Q: What is the target?

A: It is a FeoC domain-containing protein from Sutterella sp. AM11-39, annotated as an HTH-type transcriptional regulator. The binder is a nanobody.

Q: The target sequence is MSLLMDIQDYLRRYGTATQPELAQQFRTTFEMVEMVAETLRTKGKVRFTKVLPACASGACSGSCAQTPKHDEGKRVPVRVYEWIGTKP

The starting nanobody is QVQLQESGGGLVQAGGSLRLSCAASGRTSGILAMGWFRQAPGKEREFVAAIVRGNGSTNYADSVKGRFTISRDNAKNTVYLQMNSLKPEDTAVYYCAALYRLSSDSREFYWGQGTQVTVSS

Co-folded model of the target and the binder:
């Protein structure tokens, strides 16, 4: 079964999944998940949002004129894919 | 940020072969992955094959697995799609795509202009 069908079946079954979850589940990379999932997005079967893993920094308090520094992957937003196609 | 130029398309009879090339130029250090999508008349663009820059891993759509091979030449920032055992169903415009890092938290696809592949029966 192709990675495309694996991702499609997983999202249809579980509703949502993060990009890291999909990459780990199918032993692939974030980049490959994005490349493959683009077909599902253009066909209207999935959508995604970006979610920060945690807001551990105080840089968001008050009037933030600049973004917090992102020098480690744990602070980078991750994609959350959501199934929006036909439910079983 | 990056430009993609496809080449190698054309007319070929069923059972034949073609090799597509996609050369990337510009700020190519931002490229995370490259691949091929295709769009047949009246259909939506679909994934064909991809290769990740970092580890060289590849993936293929079921419809082309075993017949198409993606490869790369890192020195030339070029990816290739070797298409063997071509079928009329493979007729489409083939687009090179690059997944590009715009920032630490933003990525975007860049697309080539497409090259026509026509497989006659």
């Amino acid at each position: 079964m192709s990675l495309l069908m694996d991702i499609q079946d997983y999202l249809r079954r579980y509703g949502t999944a993060t990009q890291p979850e999909l990459a780990q589940q199918f032993r692939t990379t974030f980049e490959m998940v994005e490349m493959v999932a683009e077909t599902l997005r253009t066909k209207g079967k999935v959508r995604f949002t970006k979610v920060l893993p945690a807001c551990a920094s105080g840089a968001c308090s008050g009037s933030c004129a600049q973004t917090p520094k992102h020098d480690e992957g744990k602070r980078v937003p991750v994609r959350v894919y959501e199934w929006i196609g036909t439910k079983p | 940020q990056v430009q993609l130029q496809e080449s190698g398309g054309g007319l070929v009879q069923a059972g034949g072969s073609l090799r597509l090339s996609c050369a990337a130029s510009g700020r190519t250090s931002g490229i995370l992955a490259m691949g091929w999508f295709r769009q047949a008349p009246g259909k939506e663009r679909e994934f064909v094959a991809a290769i990740v820059r970092g580890n060289g891993s590849t993936n293929y759509a079921d419809s082309v697995k075993g017949r198409f091979t993606i490869s790369r030449d890192n020195a030339k920032n070029t990816v290739y799609l070797q298409m063997n055992s071509l079928k009329p169903e493979d007729t489409a415009v083939y687009y090179c795509a690059a997944l590009y890092r715009l920032s630490s938290d933003s990525r975007e696809f860049y697309w080539g202009q497409g090259t026509q592949v026509t497989v006659s029966s």

Where do they meet?

A: Mainly along the target's helical stretch from Phe30 to Lys43, with Ser2, Leu3, Lys50 and Pro77 nearby. Numbering is sequential along each chain, not an antibody scheme. Every structure and outcome here is a prediction, with no measured affinity behind it.

Q: Take p.Asn55Tyr, p.Thr58Gly and p.Ala97Gly, where the old residues only graze target Thr29, Met32 and Met35, respectively. Would this mutant bind more strongly?

A: No, it is predicted to bind far more weakly. Tyr55 rests against target Thr29, Gly58 has no lasting contact, and Gly97 still grazes target Met35. The glycines may loosen the nanobody, but their effects are not separable.

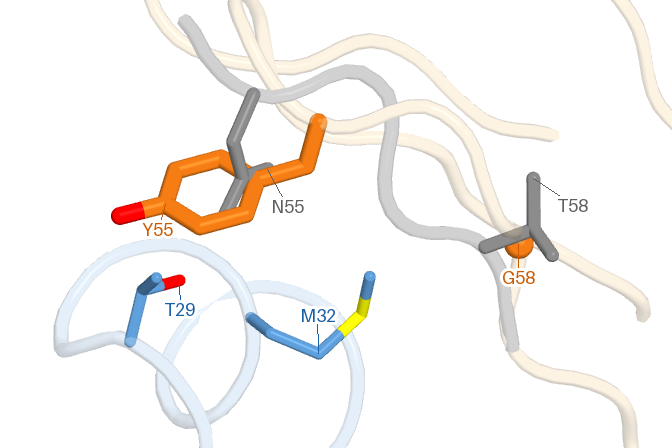
Mutations p.Asn55Tyr and p.Thr58Gly by target Thr29 and Met32, with old side chains gray, new ones orange and target residues blue. Dashes in these pictures mark polar contacts in a single prediction; the text follows the consensus of the predictions, so the two can differ.

Q: In CDR2, Gly54 has no lasting target contact. Does p.Gly54Arg push affinity up or down?

A: Up, in the prediction, and this becomes the baseline. Arg54 reaches target Thr29 and Glu31, forming a salt bridge with the latter. The gain probably comes from extending a side chain to surface that glycine leaves unused.

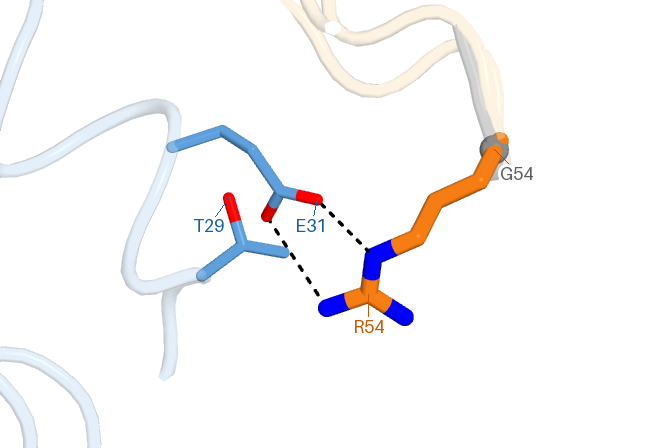
Mutation p.Gly54Arg with target Thr29 and Glu31.

Q: CDR3's Leu99 lies against target Glu31 and Glu34. Does p.Leu99Lys strengthen or weaken the complex?

A: It weakens the modelled complex. Lys99 bridges to target Glu34 and touches Met35, but leaves Glu31. Binder Ala33 comes off target Met35, and binder Asp105 loses its backbone hydrogen bond to target Lys50. The new charge pair apparently fails to repay that rearrangement.

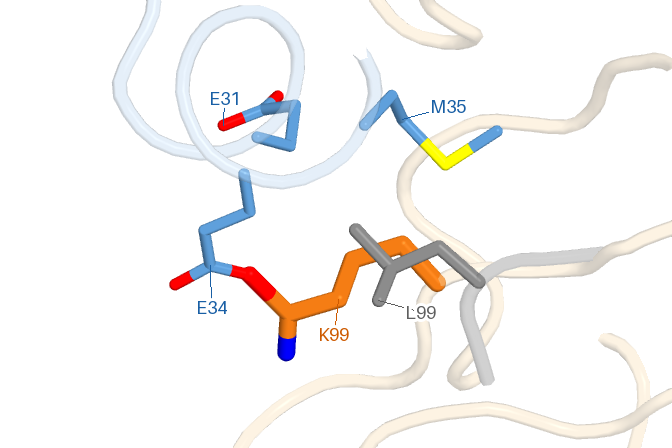
Mutation p.Leu99Lys with target Glu31, Glu34 and Met35.

Q: Consider p.Leu32Ile, p.Arg101Leu and p.Phe109Leu. Leu32 brushes target Glu31, Arg101 holds no contact, and Phe109 covers target Glu34, Met35 and Glu38. Is the combination favourable?

A: No, it is computed to be unfavourable. Ile32 meets target Glu31 and Leu101 skims Val76, but Leu109 keeps only Glu38. Losing the ring's broad coverage is a plausible cause, though it is not tested alone.

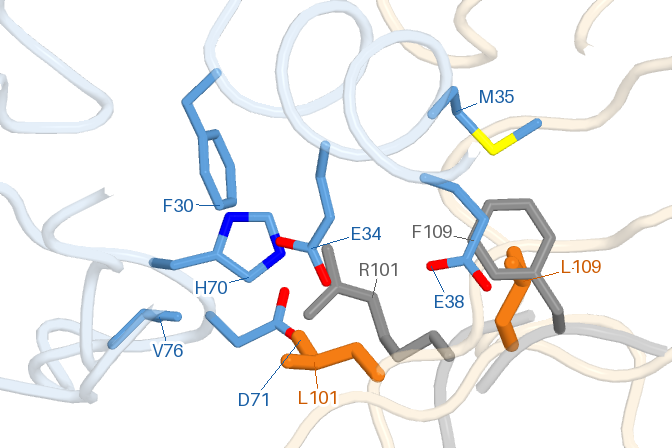
Mutations p.Phe109Leu and p.Arg101Leu with target residues including Glu34, Met35, Glu38 and Val76.

Q: Ala50 sits against target Met32 and Met35, Arg54 engages target Thr29 and Glu31, and Ser57 grazes target Thr29 and Met32. Would p.Ala50Thr, p.Arg54Gln and p.Ser57Leu tighten binding?

A: No, predicted binding weakens greatly. Thr50 keeps both methionines and Leu57 leans on target Met32, but Gln54 loses its hold. The missing salt bridge or crowding at binder position 50 could be responsible.

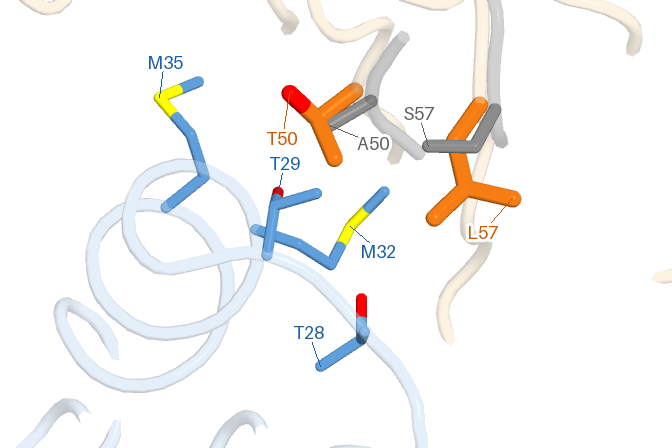
Mutations p.Ala50Thr and p.Ser57Leu with target Thr28, Thr29, Met32 and Met35.

Q: What about p.Leu32Ala, p.Ala33Thr and p.Arg54Lys? Leu32 brushes target Glu31, Ala33 contacts target Met35, and Arg54 pairs with that glutamate. Does affinity rise or fall?

A: It falls sharply in the model. Ala32 touches target Glu31 and Thr33 keeps Met35, but Lys54 makes no stable contact, and binder Val52 slips off target Glu31 and Met32. Keeping the charge does not preserve arginine's contacts here, although any of these mutations may contribute.

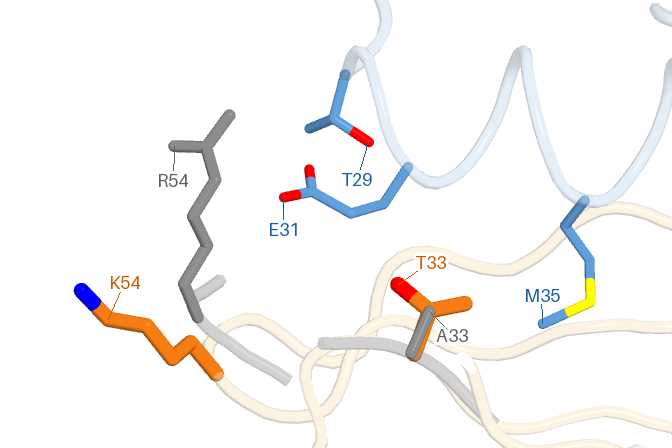
Mutations p.Ala33Thr and p.Arg54Lys with target Thr29, Glu31 and Met35.

Q: Does p.Ala50Leu alone, at the spot against target Met32 and Met35, strengthen or weaken the complex?

A: It is predicted to weaken it greatly. No reliable bound arrangement emerges, so new contacts cannot be described. Leucine suits methionine chemically, but there is probably room for only a small side chain.

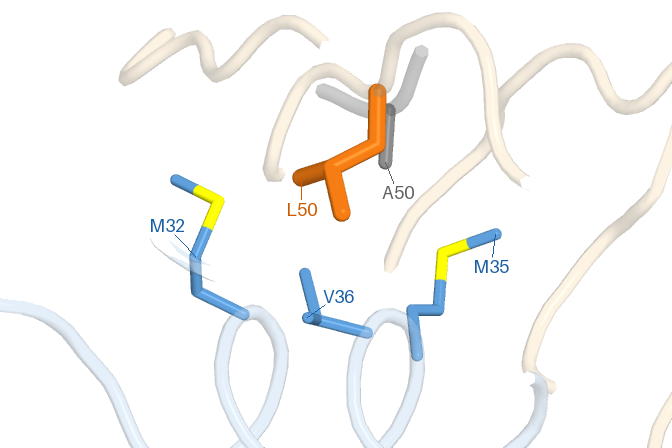
Mutation p.Ala50Leu with target Met32, Met35 and Val36.

Q: Ser106 in CDR3 only just reaches target Lys50. Is p.Ser106Glu favourable for binding?

A: Yes, the prediction is favourable, and this mutant becomes the baseline. Glu106 forms a salt bridge with target Lys50. Its extra length and negative charge likely turn a marginal contact into a useful one.

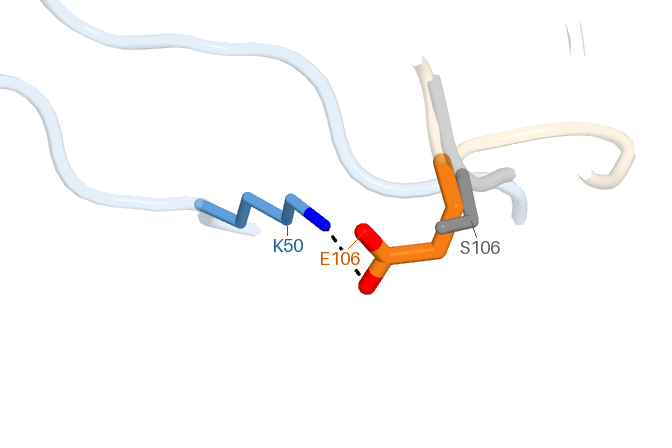
Mutation p.Ser106Glu with target Lys50.

Q: Val52 contacts target Glu31 and Met32, while Arg54 and Glu106 bridge to target Glu31 and Lys50. With p.Val52Ile, p.Arg54Ser and p.Glu106Ser, would binding get stronger?

A: No, it is expected to weaken. Ile52 keeps valine's partners, but Ser54 has no lasting contact and Ser106 hardly reaches target Lys50. Losing both salt bridges is the likeliest explanation.

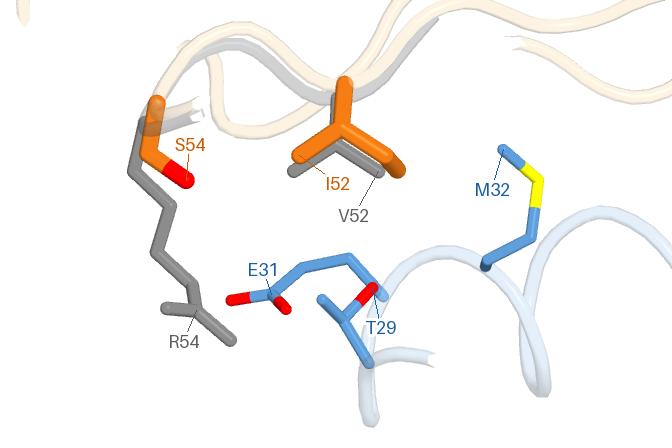
Mutations p.Val52Ile and p.Arg54Ser with target Thr29, Glu31 and Met32.

Q: Gly30 in CDR1 makes no sustained target contact. Which way does p.Gly30Asn move affinity?

A: Neither way, it seems from the prediction, so the baseline stays. Asn30 also stays clear of the target, which probably explains the indifference.

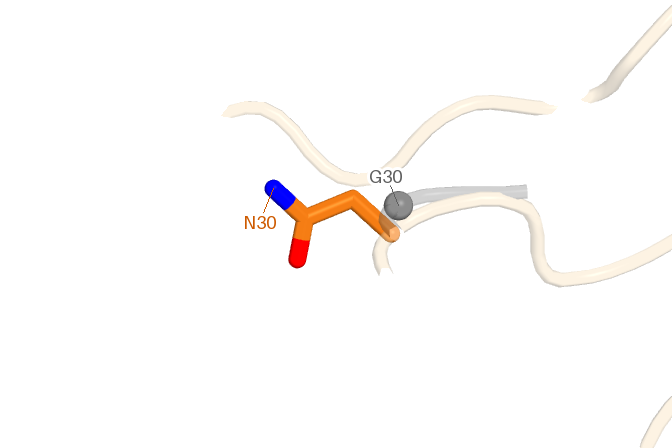
Mutation p.Gly30Asn, with no target residue near enough to draw.

Q: Does p.Leu99Trp, replacing the leucine against target Glu31 and Glu34, strengthen or weaken the complex?

A: It weakens the computed complex greatly. Trp99 keeps both glutamates and adds target Arg79, but binder Arg107 loses its hydrogen bond to target Gln19 and its contact with Phe30. Binder Arg54 also stops packing against target Glu31. The bulky ring seems to displace its neighbours.

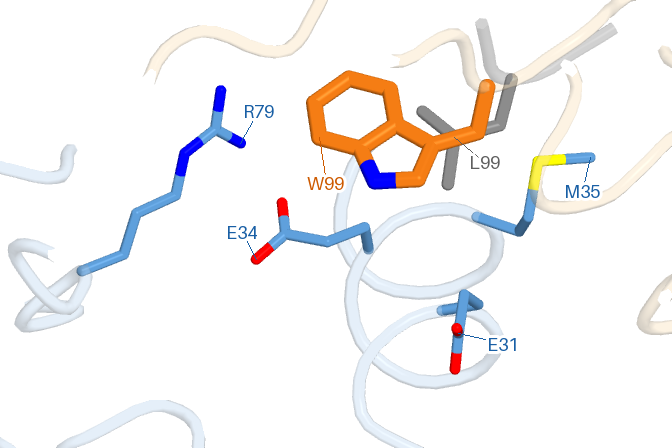
Mutation p.Leu99Trp with target Glu31, Glu34, Met35 and Arg79.

Q: Leu102 in CDR3 has no persistent target contact. Is p.Leu102Ile favourable?

A: It is predicted to be neutral, and is not kept. Ile102 finds no partner either, so this conservative swap presumably leaves the interface alone.

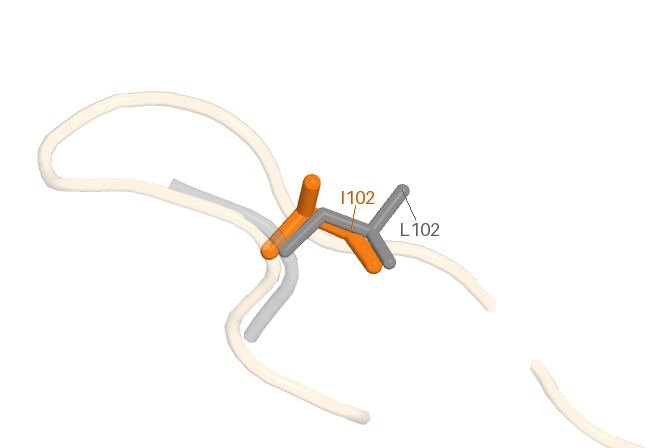
Mutation p.Leu102Ile, with no target residue within drawing range.

Q: Arg54 pairs with target Glu31, Leu99 touches target Glu31 and Glu34, and Glu106 pairs with target Lys50. Would p.Arg54Thr, p.Leu99Tyr and p.Glu106Val strengthen binding?

A: No, modelled binding is far weaker. Thr54 and Val106 give up the salt bridges. Tyr99 retains leucine's partners, but binder Arg107 loses contacts with target Gln19, Phe30 and Glu34. That echoes tryptophan, suggesting that ring bulk adds to the cost.

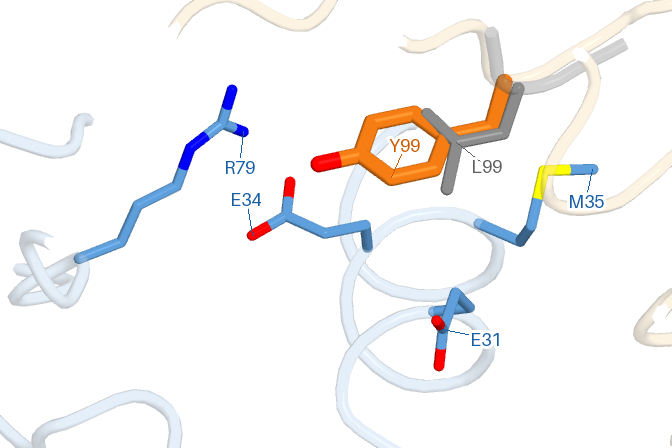
Mutation p.Leu99Tyr with target Glu31, Glu34, Met35 and Arg79.

Q: Leu32 skims target Phe30 and Glu31, Ile51 grazes target Met32, and Arg54 bridges to target Glu31. Do p.Leu32Asp, p.Ile51Leu and p.Arg54Tyr push affinity up or down?

A: Up, by prediction, and all three enter the baseline. Tyr54 rests on target Thr29, Leu51 has no stable contact, and Asp32 sits near the like-charged target Glu31, which would not itself explain a gain. Binder Arg107, however, now bridges to Glu31, giving up target Gln19 and Phe30 and escaping the like charge of Arg79. Binder Leu99 gains target Met35. This reshuffling may be the benefit, but no single mutation can be credited.

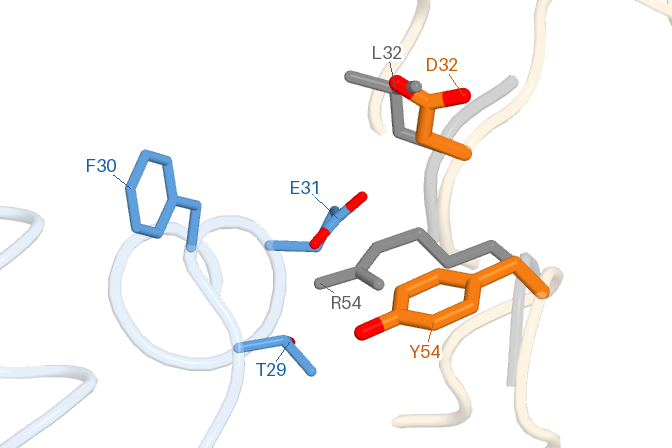
Mutations p.Arg54Tyr and p.Leu32Asp with target Thr29, Phe30 and Glu31.

Q: Asp32 lies near target Glu31, Val52 contacts target Glu31 and Met32, and Tyr54 touches target Thr29. Do p.Asp32Leu, p.Val52Ile and p.Tyr54Ser strengthen or weaken the complex?

A: They weaken it in the model. Leu32 settles against target Glu31 and Ile52 keeps valine's partners, but Ser54 loses contact. Binder Arg107 packs less against Glu31 and nears target Arg79 again, while binder Leu99 leaves target Met35. Partly undoing the earlier rearrangement seems to outweigh relieving the repulsion.

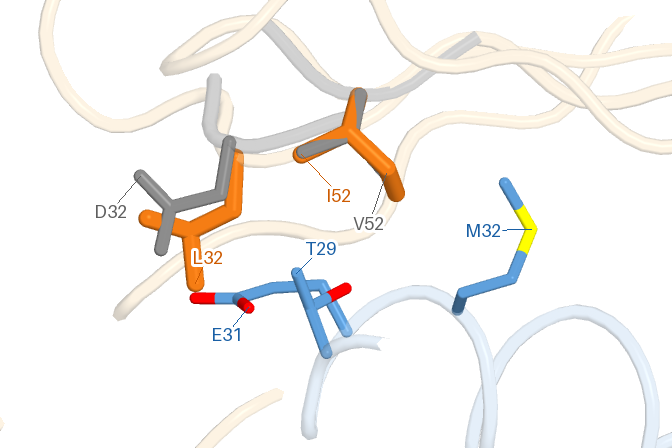
Mutations p.Val52Ile and p.Asp32Leu with target Thr29, Glu31 and Met32.

Q: Ala97, at the base of CDR3, lightly touches target Met35. Is p.Ala97Asp favourable?

A: No, it is predicted to be highly unfavourable. Asp97 still only grazes that methionine, but binder Phe37 loses target Glu38, and binder Phe47 loses target Met35 and its backbone hydrogen bond to Thr39. A charge beside this hydrophobic patch probably unsettles the framework's grip.

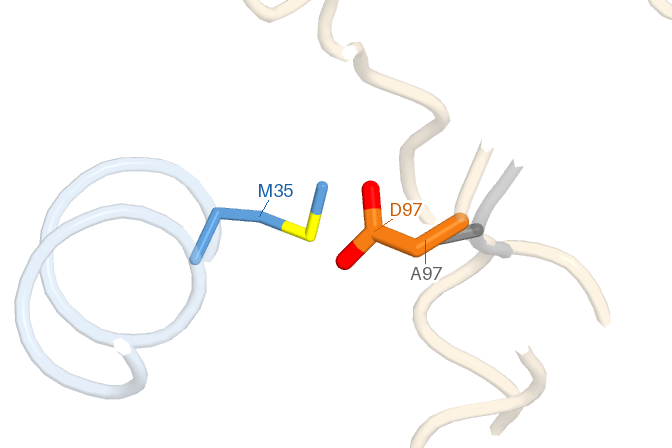
Mutation p.Ala97Asp with target Met35.

Q: Tyr54 touches target Thr29, Glu106 bridges to target Lys50, and Arg107 both lies against and bridges to target Glu31 and Glu34. Would p.Tyr54Phe, p.Glu106Arg and p.Arg107Lys strengthen binding?

A: No, expected binding weakens greatly. Phe54 keeps target Thr29, and Lys107 keeps the salt bridges but not the packing. Arg106 loses the bridge and puts a positive charge near target Lys50. That reversal is a likely contributor, though not isolated.

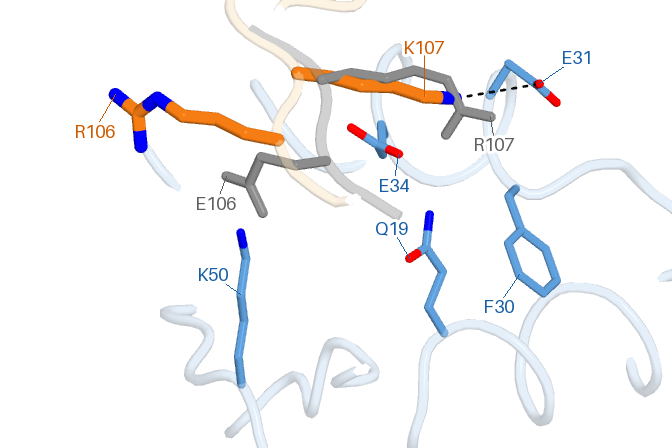
Mutations p.Arg107Lys and p.Glu106Arg with target residues including Glu31, Glu34 and Lys50.

Q: Which design is best overall?

A: The one carrying p.Leu32Asp, p.Ile51Leu, p.Gly54Tyr and p.Ser106Glu relative to the start. It is predicted to bind far better than the starting nanobody, with a confidently modelled interface.

Its sequence is QVQLQESGGGLVQAGGSLRLSCAASGRTSGIDAMGWFRQAPGKEREFVAALVRYNGSTNYADSVKGRFTISRDNAKNTVYLQMNSLKPEDTAVYYCAALYRLSSDEREFYWGQGTQVTVSS

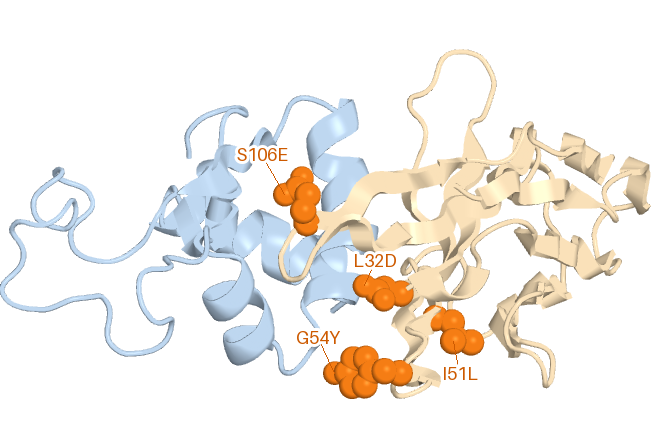
The final complex, with target pale blue, binder pale orange and side chains differing from the start as orange spheres.

Q: What does this target want from a binder?

A: The predictions favour a close hydrophobic fit around target Met32 and Met35. Binder Phe37, Phe47 and Phe109 supply rings, Val52 and Leu99 medium aliphatic side chains, and Ala33, Ala50 and Ala97 small ones.

Around that patch, they favour complementary charges: binder Arg107 against target Glu31 and Glu34, and binder Asp105 and Glu106 against target Lys50. Binder position 54 appears to suit a large side chain that reaches the target, either arginine or, alongside Asp32 and Leu51, tyrosine.

They disfavour leucine at binder position 50, aspartate at 97, and lysine or tryptophan at 99. Combinations that shrink Phe109, remove Glu106 or put serine or threonine at 54 also fare worse. An added contact seems to help only when the surrounding fit holds up.